# Mutations in an antibody Fv designed against a YdhG-like domain-containing protein

The starting design was an antibody Fv modelled against a mostly helical face of a YdhG-like domain-containing protein from Ligilactobacillus. All structures and binding effects described here were predicted by computation, not measured.

Target: MDQQVTEYIARIDDQDHQLIFHDLISWMLTEFPDLTLEYKWNQPMFTHHGTFIIGFSVATKHFTVAPEMRTFAHFLTQIEALKLKHGKKTFQIQFGKDIPYDLLREMINYTFDDKKDVTTFWDKRTIGE

Starting design: VH: QVQLQESGPGLVKPSETLSLTCTVSGFSKSNFNLHWVRQAPGKGLEWLGVISRRGSPHYNTPFTSRLTISVDTSKNQFSLKLSSVTAADTAVYYCARFSFLEEDHWGQGTLVTVSS VL: EIVLTQSPDFQSVTPKEKVTITCRASQSVLFSLHWYQQKPDQSPKLLIKHASRLQSGIPSRFSGSGSGTDFTLTINSLEAEDAATYYCQQIFNKQLTFGQGTKLEIK

Modelled complex:
């Protein structure tokens, strides 16, 4: 694990939240051996061959999941069905609530397939293309 | 339930290529990432590498020049090839699935002896 | 690479005793340390995930503790069937490693 990510997790004040977020990152590393864990813009994120796949950031009572717009749009119905609070391209998982691992797995697998030919860090394509 | 079964020749001559197959049966919701681990007689466990369901291998650093891990998704088969073997490569070879959310699965192991 | 160093390498133990095995990581793995038991001619069996999470079906005499670099597996009131080799494992980075093993034998 990147040293900056290790320090990020260690700075989480609430011990239960620290364990929950550590478990999430550990699950990501075990489930997706193809992803690279990086620390950018003061938060952990996962990349594949230099392209962004998904990011996570910790707040006081939740953590935020940050896919890109194409992935977010594709899964919006599922995010809403799970009643997850969301913005325009991010959604929140409250600490103490069940982590929707099936949703996260589907999102990440979708993003792998959708970005297989993308070589830039960010996806510049229009939604629906 | 996921089940793993190693198969392949039990004897390999020095300088040749050790070749093993892991056949996977059963169903899992998780991404299936298959690990290879070996254990020389009387020695500890040594991780060799992992391959994702997308066929991208990731090797333990000392083995990068000799080891090839691959997958045939149509047959649910994973393969290990280790080239230029010596007596030091004599070991029980395991395929395994390590899971955060579910239980681990290990094959029963297959002994490969490197001898002339 | 993260090196895991177990102590002791070997211990002769008496039934009913409390046994401790340590695992030291060369750099912090936070809570990502796992313990396996291996009996002769068998595949390794997971005992504990994430330093302290006892796995289903594992007797309560087994416990784990620690975080960061220093971890301990404890067997309270050893049973004869606990004679085995024990390994710690980390999967904190993509270069998964095992400790060298600790062999327990019944005295």
């Amino acid at each position: 694990m990147d040293q900056q990510v290790t320090e990020y997790i260690a700075r989480i004040d609430d011990q239960d939240h620290q364990l929950i977020f550590h478990d999430l990152i550990s699950w990501m590393l075990t489930e997706f051996p193809d992803l690279t864990l990086e620390y950018k813009w003061n938060q952990p994120m996962f990349t594949h061959h230099g392209t962004f796949i998904i990011g996570f950031s910790v707040a006081t009572k939740h953590f935020t999941v940050a896919p890109e717009m194409r992935t977010f749009a594709h899964f919006l119905t599922q995010i809403e069905a799970l009643k997850l609070k969301h913005g325009k391209k991010t959604f929140q998982i409250q600490f103490g609530k069940d982590i929707p691992y099936d949703l996260l797995r589907e999102m990440i697998n979708y993003t792998f397939d959708d970005k297989k030919d993308v070589t830039t860090f960010w996806d510049k394509r229009t939604i629906g293309e | 339930q996921v089940q793993l079964q190693e198969s392949g020749p039990g004897l390999v001559k020095p300088s040749e290529t050790l070749s093993l197959t892991c056949t996977v049966s059963g169903f899992s919701k998780s991404n299936f990432n298959l690990h290879w681990v070996r254990q020389a007689p009387g020695k500890g466990l040594e991780w060799l590498g992992v391959i994702s369901r997308r066929g991208s291998p990731h090797y333990n650093t000392p083995f990068t020049s000799r080891l090839t891990i691959s997958v045939d998704t149509s047959k649910n088969q994973f393969s290990l090839k280790l080239s230029s073997v010596t007596a030091a490569d004599t070991a029980v070879y395991y395929c395994a699935r390590f899971s955060f959310l579910e239980e681990d699965h290990w094959g029963q192991g297959t002994l490969v002896t490197v001898s002339s | 690479e993260i090196v895991l160093t177990q102590s002791p390498d070997f211990q002769s133990v008496t039934p009913k005793e409390k046994v401790t095995i340590t695992c030291r990581a060369s750099q912090s793995v936070l809570f990502s340390l796992h313990w396996y038991q291996q009996k002769p001619d068998q595949s390794p069996k997971l005992l504990i995930k994430h330093a302290s999470r006892l796995q289903s079906g594992i007797p309560s005499r087994f416990s784990g503790s620690g975080s960061g670099t220093d971890f301990t597996l404890t067997i309270n009131s050893l049973e004869a069937e606990d004679a085995a080799t024990y390994y710690c494992q980390q999967i904190f980075n993509k270069q998964l490693t095992f400790g060298q093993g600790t062999k327990l034998e019944i005295k």

Residues are numbered sequentially along each chain. The light chain lay against target Thr6, Ile9 and the helix bearing His22 and Ser26. The heavy chain covered target Trp27, the loop around Pro33 and Asp34, and the helix bearing Arg105 and Asn109. Each round was compared with the parent sequence, the best design up to that point.

Round 1. Heavy-chain N33D replaced an asparagine that hydrogen-bonded to the backbone of target Thr30 and Glu31 and rested against Pro33. The mutation was predicted to impair binding severely. Aspartate kept only the Pro33 contact, and its charge was probably unfavorable near target Glu31 and Asp34.

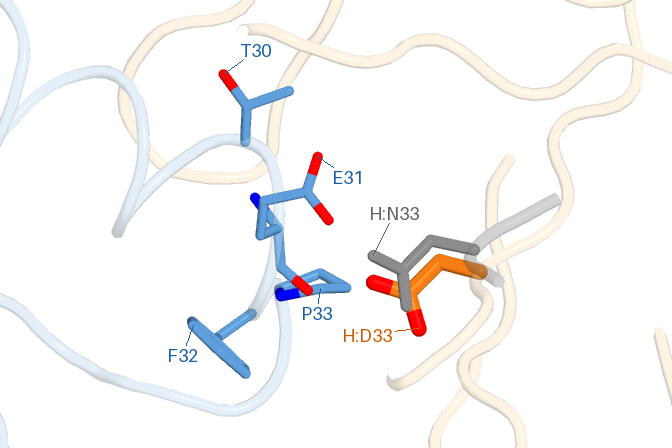
Heavy-chain N33D beside target Thr30 to Pro33, with the old side chain gray, the new one orange and target residues blue. In every panel, a dashed line is a polar contact in that particular model; only those that persist from model to model count as bonds in the text.

Round 2. Heavy-chain S30Y and S56K were combined with light-chain L30V. Ser30 had grazed target Glu31 and Arg105, Ser56 had touched Asp34, and Leu30 had contacted Thr6, Ile9 and His22. The modelled variant engaged the target less strongly than the parent sequence. Tyrosine reached target Asn109, but lysine scarcely met Asp34 and valine retained only His22. Reduced hydrophobic packing may have contributed, although no mutation was isolated.

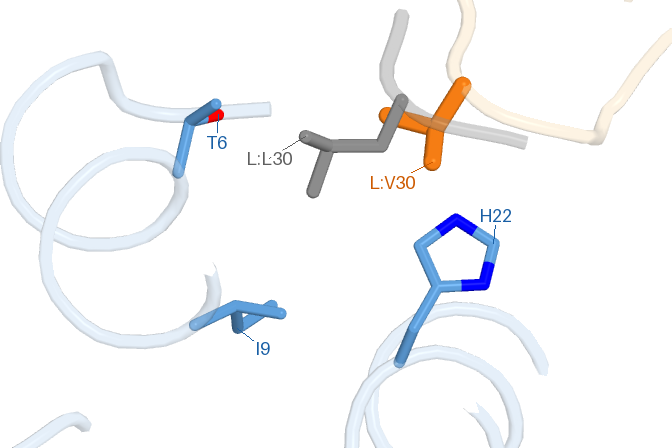
Light-chain L30V with target Thr6, Ile9 and His22.

Round 3. Heavy-chain S30R and S56G changed the same serines, one near target Glu31 and Arg105, the other against Asp34. The variant was predicted to be affinity-enhancing and became the parent sequence. Arginine contacted target Asn109 and formed a salt bridge with Asp113, while glycine made no stable contact. Either the charge pair or altered loop flexibility could have helped.

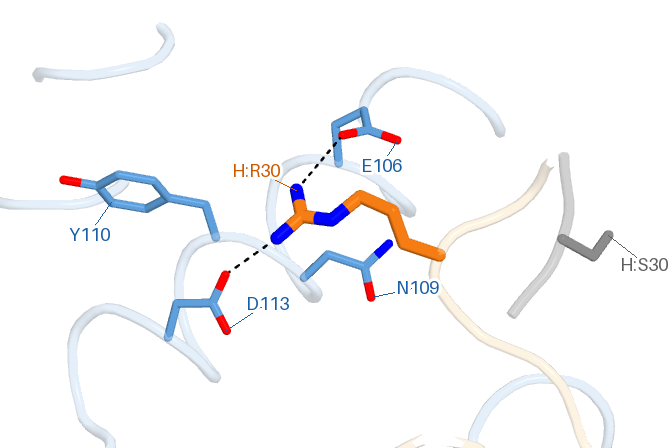
Heavy-chain S30R near target Asn109 and Asp113, with the old binder superimposed on the new pose.

Round 4. Heavy-chain F100H altered the ring lying against target Asp23, Ser26 and Trp27. Predicted binding was probably looser than for the parent sequence. Histidine retained only Ser26, suggesting that this surface suited a larger, less polar ring.

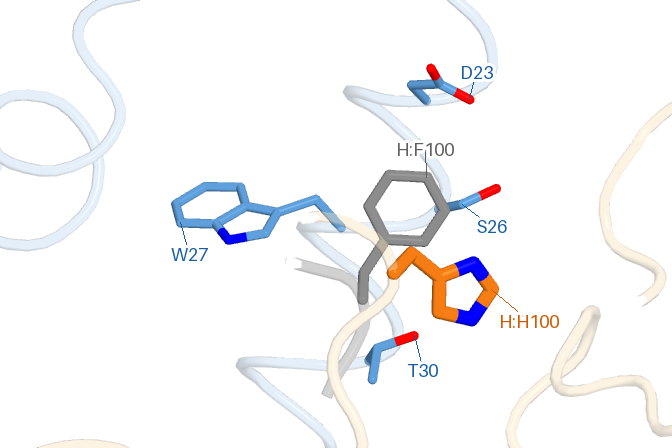
Heavy-chain F100H with target Asp23, Ser26, Trp27 and Thr30.

Round 5. Heavy-chain L101V was paired with light-chain S28N. Leu101 had contacted target Trp27 and Tyr101, whereas Ser28 had no stable partner. Modelling suggested that the pair hindered recognition. Valine still reached both aromatic residues, and asparagine grazed target Thr6. The shorter, branched valine may have fitted less snugly, but the contacts did not clearly explain the loss.

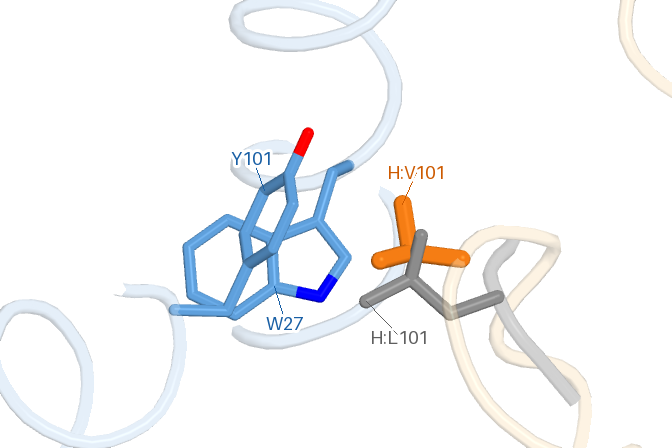
Heavy-chain L101V with target Trp27 and Tyr101.

Round 6. Light-chain F92W replaced a phenylalanine that touched only target Thr6. The mutation was predicted to improve binding and was carried forward. Tryptophan hydrogen-bonded to target Thr6 and packed against Ile9, His22, Ile25, Ser26 and Leu29. Its larger ring probably filled a largely hydrophobic space between the helices, while supplying a hydrogen-bond donor that phenylalanine lacks.

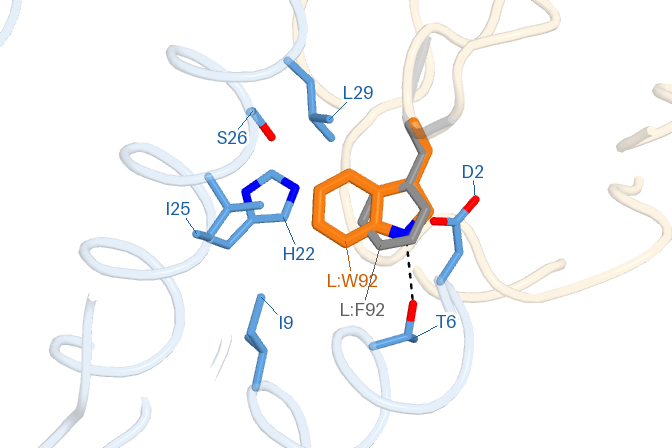
Light-chain F92W with target Thr6, Ile9, His22, Ile25, Ser26 and Leu29.

Round 7. Heavy-chain N31S and R97E were made together. Asn31 had contacted target Phe32 and Arg105 and hydrogen-bonded to Asn109, while Arg97 had formed a salt bridge with Glu31. The modelled variant engaged the target about as strongly as the parent sequence, which was retained. Serine hydrogen-bonded to target Glu31, possibly offsetting the lost salt bridge, and the new glutamate had no stable partner.

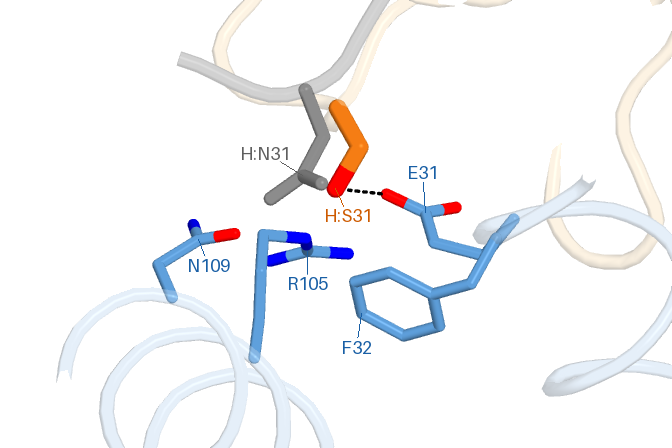
Heavy-chain N31S with target Glu31, Phe32, Arg105 and Asn109.

Round 8. Light-chain S32Q, W92Y and N93H changed the serine hydrogen-bonded to target His22 and Ser26, the tryptophan between the helices, and an asparagine touching Asp2. The variant was predicted to be strongly affinity-lowering. Glutamine touched target Ser26 without either hydrogen bond, tyrosine reached only Met1, and histidine made no lasting contact. The lost packing and hydrogen bonds were both plausible causes.

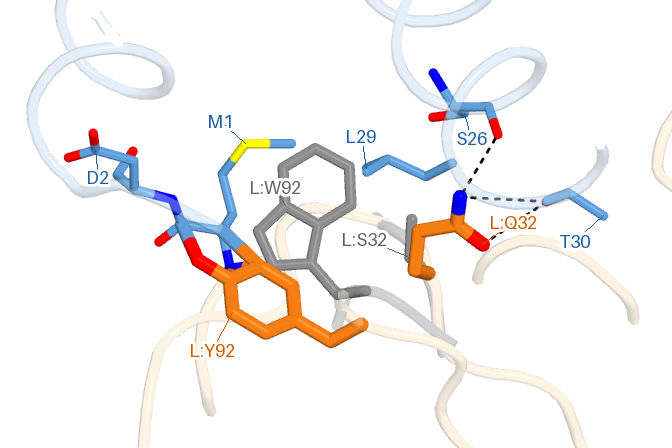
Light-chain W92Y and S32Q near target Met1, Ser26 and Leu29, with the old binder superimposed on the new pose.

Round 9. Light-chain S32L and K94P replaced the serine bonded to target His22 and Ser26 and a lysine hydrogen-bonded to the backbone of Leu35. Predicted binding was probably far looser than for the parent sequence. The complex could not be modelled reliably, so no new contacts were assigned. Neither new side chain can form hydrogen bonds, and proline may also have distorted its loop.

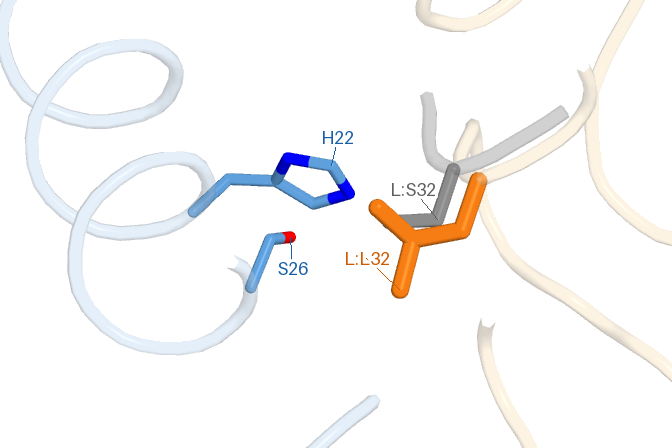
Light-chain S32L with target His22 and Ser26.

Round 10. Heavy-chain G56S restored serine where glycine had no stable contact. Modelling suggested essentially unchanged recognition, and glycine was retained. Serine again touched target Asp34, a contact that apparently contributed little.

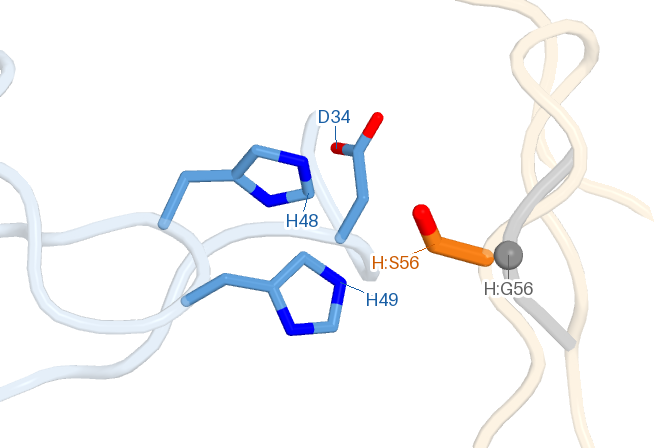
Heavy-chain G56S with target Asp34, His48 and His49.

Round 11. Heavy-chain N33V replaced the asparagine that now hydrogen-bonded to the backbone of target Thr30 and touched Pro33. The mutation left predicted binding about the same and was not adopted. Valine lay against target Glu31 and Pro33. Neutral packing could apparently substitute for the hydrogen bond, supporting charge as the difficulty with aspartate.

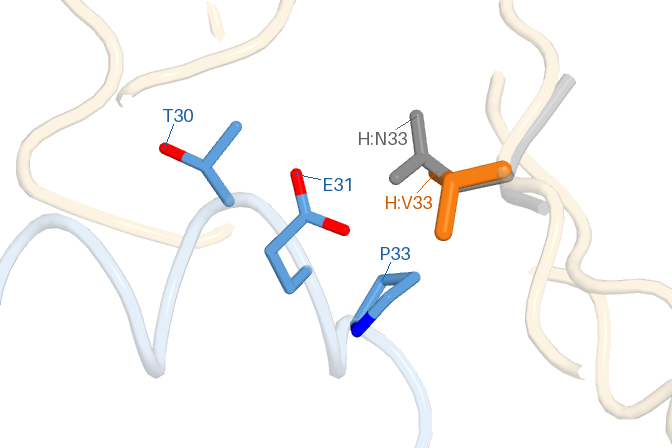
Heavy-chain N33V with target Thr30, Glu31 and Pro33.

Round 12. Heavy-chain N31M changed the asparagine contacting target Phe32, Arg105 and Asn109. The modelled variant bound about as strongly as the parent sequence and was set aside. Methionine found no stable partner, but neighboring heavy-chain Arg30 gained a salt bridge with target Asp102 and contact with Arg105, which may have compensated.

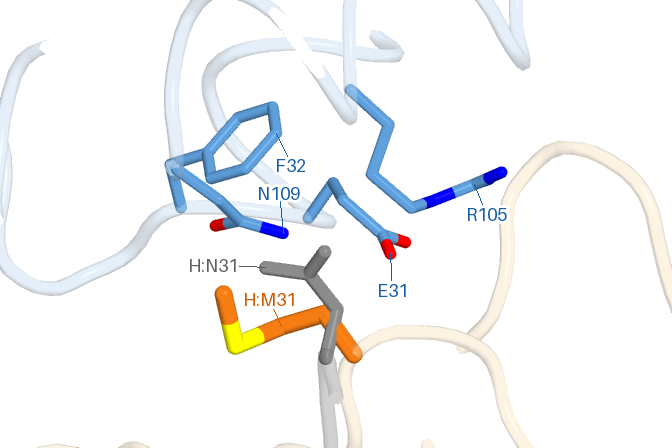
Heavy-chain N31M with target Glu31, Phe32, Arg105 and Asn109.

Round 13. Heavy-chain R30S was combined with light-chain I91N and N93S. Arg30 by then only grazed target Glu106 and Asn109, Ile91 lightly touched Leu29 and Thr30, and Asn93 contacted Asp2. The variant was predicted to be affinity-enhancing, and all three mutations were kept. The new residues made little or no contact, but heavy-chain Asn31 and Asn33 gained backbone-mediated hydrogen bonds with target Glu31. The benefit may therefore have been indirect and could not be assigned to one mutation.

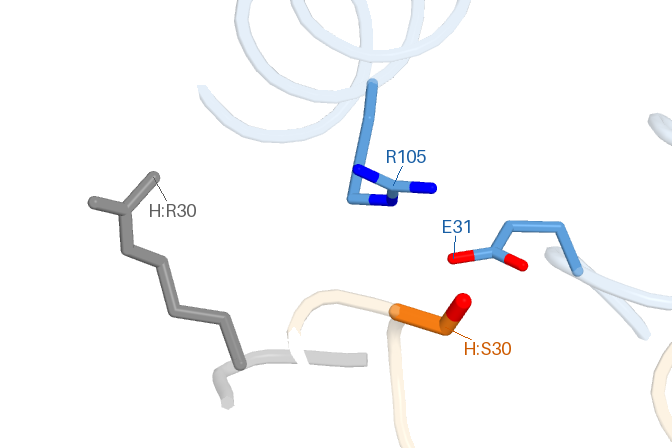
Heavy-chain R30S near target Glu31 and Arg105, with the old binder superimposed on the new pose.

Round 14. Light-chain S28M and R53H replaced a serine grazing target Thr6 and an arginine salt-bridged to Asp23. Predicted binding was probably looser than for the parent sequence. Methionine packed against target Thr6, while histidine had no stable partner. Loss of the charge pair likely outweighed the added packing.

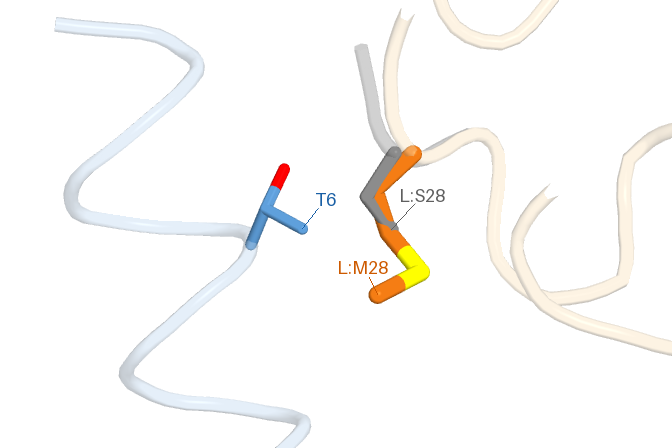
Light-chain S28M with target Thr6.

Round 15. Heavy-chain N31V and R54S accompanied light-chain R53F. Asn31 had contacted target Glu31, Arg105 and Asn109. Arg54 had formed a salt bridge with target Asp34, hydrogen-bonded to Asn109 and touched Phe112, while Arg53 had paired with Asp23. Modelling suggested that the combination greatly hindered recognition. Valine and serine made only glancing contacts, and phenylalanine lay against target Leu19. Removing salt bridges from both chains was a likely cause, though individual effects were unresolved.

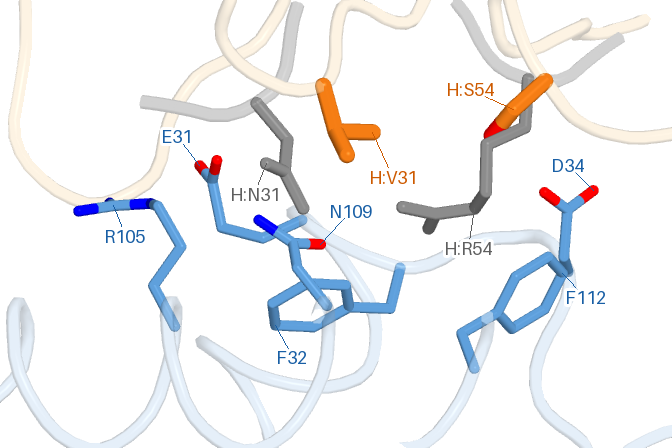
Heavy-chain N31V and R54S with target Glu31, Asp34, Arg105, Asn109 and Phe112.

Round 16. Light-chain S28A removed the hydroxyl from a serine that scarcely reached target Thr6. Predicted binding hardly moved, and serine was retained. Alanine made the same marginal contact, consistent with a peripheral position.

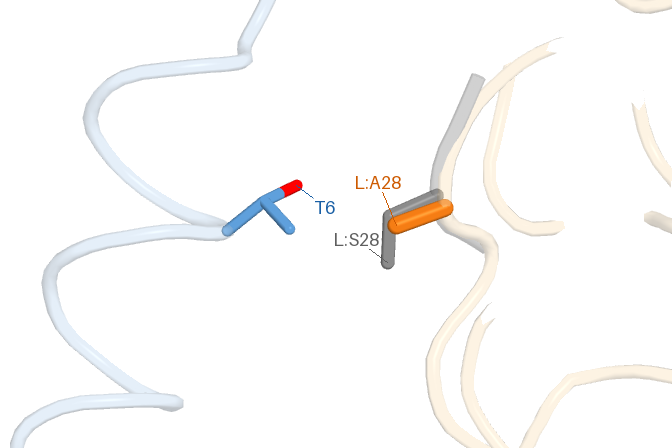
Light-chain S28A with target Thr6.

Round 17. Heavy-chain N33Q was paired with light-chain W92F. Asn33 had bonded to the backbone of target Thr30 and Glu31 and touched Pro33, while Trp92 had engaged target Thr6, Ile9, His22, Ile25 and Leu29. The modelled variant bound far less strongly than the parent sequence. Glutamine kept the bond to target Thr30 but lost that to Glu31, and phenylalanine touched only Met1 and Thr6. Given round 6, losing tryptophan probably mattered, although glutamine may have added to the cost.

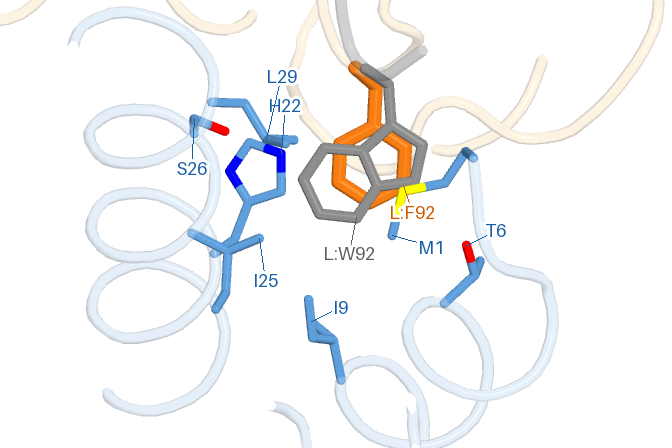
Light-chain W92F with target Met1, Thr6, Ile9, His22, Ile25 and Leu29.

The best design was the variant from round 13, which differed from the start by heavy-chain S56G and light-chain I91N, F92W and N93S. Its predicted binding was far better than that of the starting design, and its interface was modelled with confidence.

Final design: VH: QVQLQESGPGLVKPSETLSLTCTVSGFSKSNFNLHWVRQAPGKGLEWLGVISRRGGPHYNTPFTSRLTISVDTSKNQFSLKLSSVTAADTAVYYCARFSFLEEDHWGQGTLVTVSS VL: EIVLTQSPDFQSVTPKEKVTITCRASQSVLFSLHWYQQKPDQSPKLLIKHASRLQSGIPSRFSGSGSGTDFTLTINSLEAEDAATYYCQQNWSKQLTFGQGTKLEIK

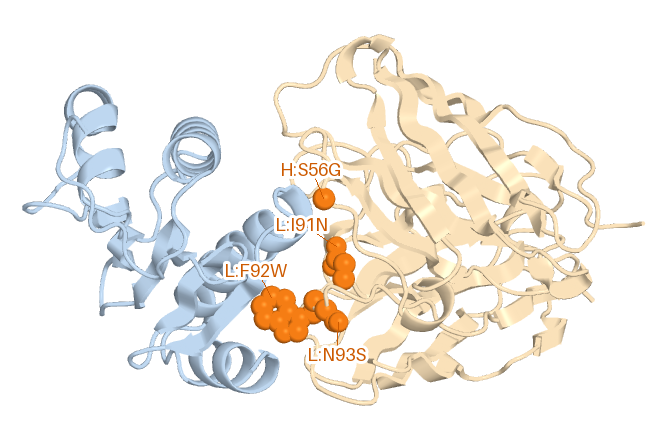
The final complex, with the target pale blue, the binder pale orange and side chains that differ from the start as orange spheres.

For this target, the predictions favored tryptophan at light-chain position 92, where it could pack between helices and hydrogen-bond to target Thr6. They also favored phenylalanine over histidine at heavy-chain position 100, against target Trp27. Heavy-chain position 33 suited a compact, neutral residue such as asparagine or valine.

Less direct evidence, from combined mutations, supported leucines at light-chain position 30 and heavy-chain position 101 for hydrophobic packing, and light-chain Ser32 and Lys94 for hydrogen bonding. It also supported light-chain Arg53 and heavy-chain Arg54 opposite target Asp23 and Asp34, respectively. Heavy-chain positions 31 and 56 and light-chain position 28 tolerated some change. The predictions disfavored a negative charge at heavy-chain position 33, smaller side chains at the main packing sites, and combinations that removed those two arginines or the hydrogen bonds to target His22 and Ser26.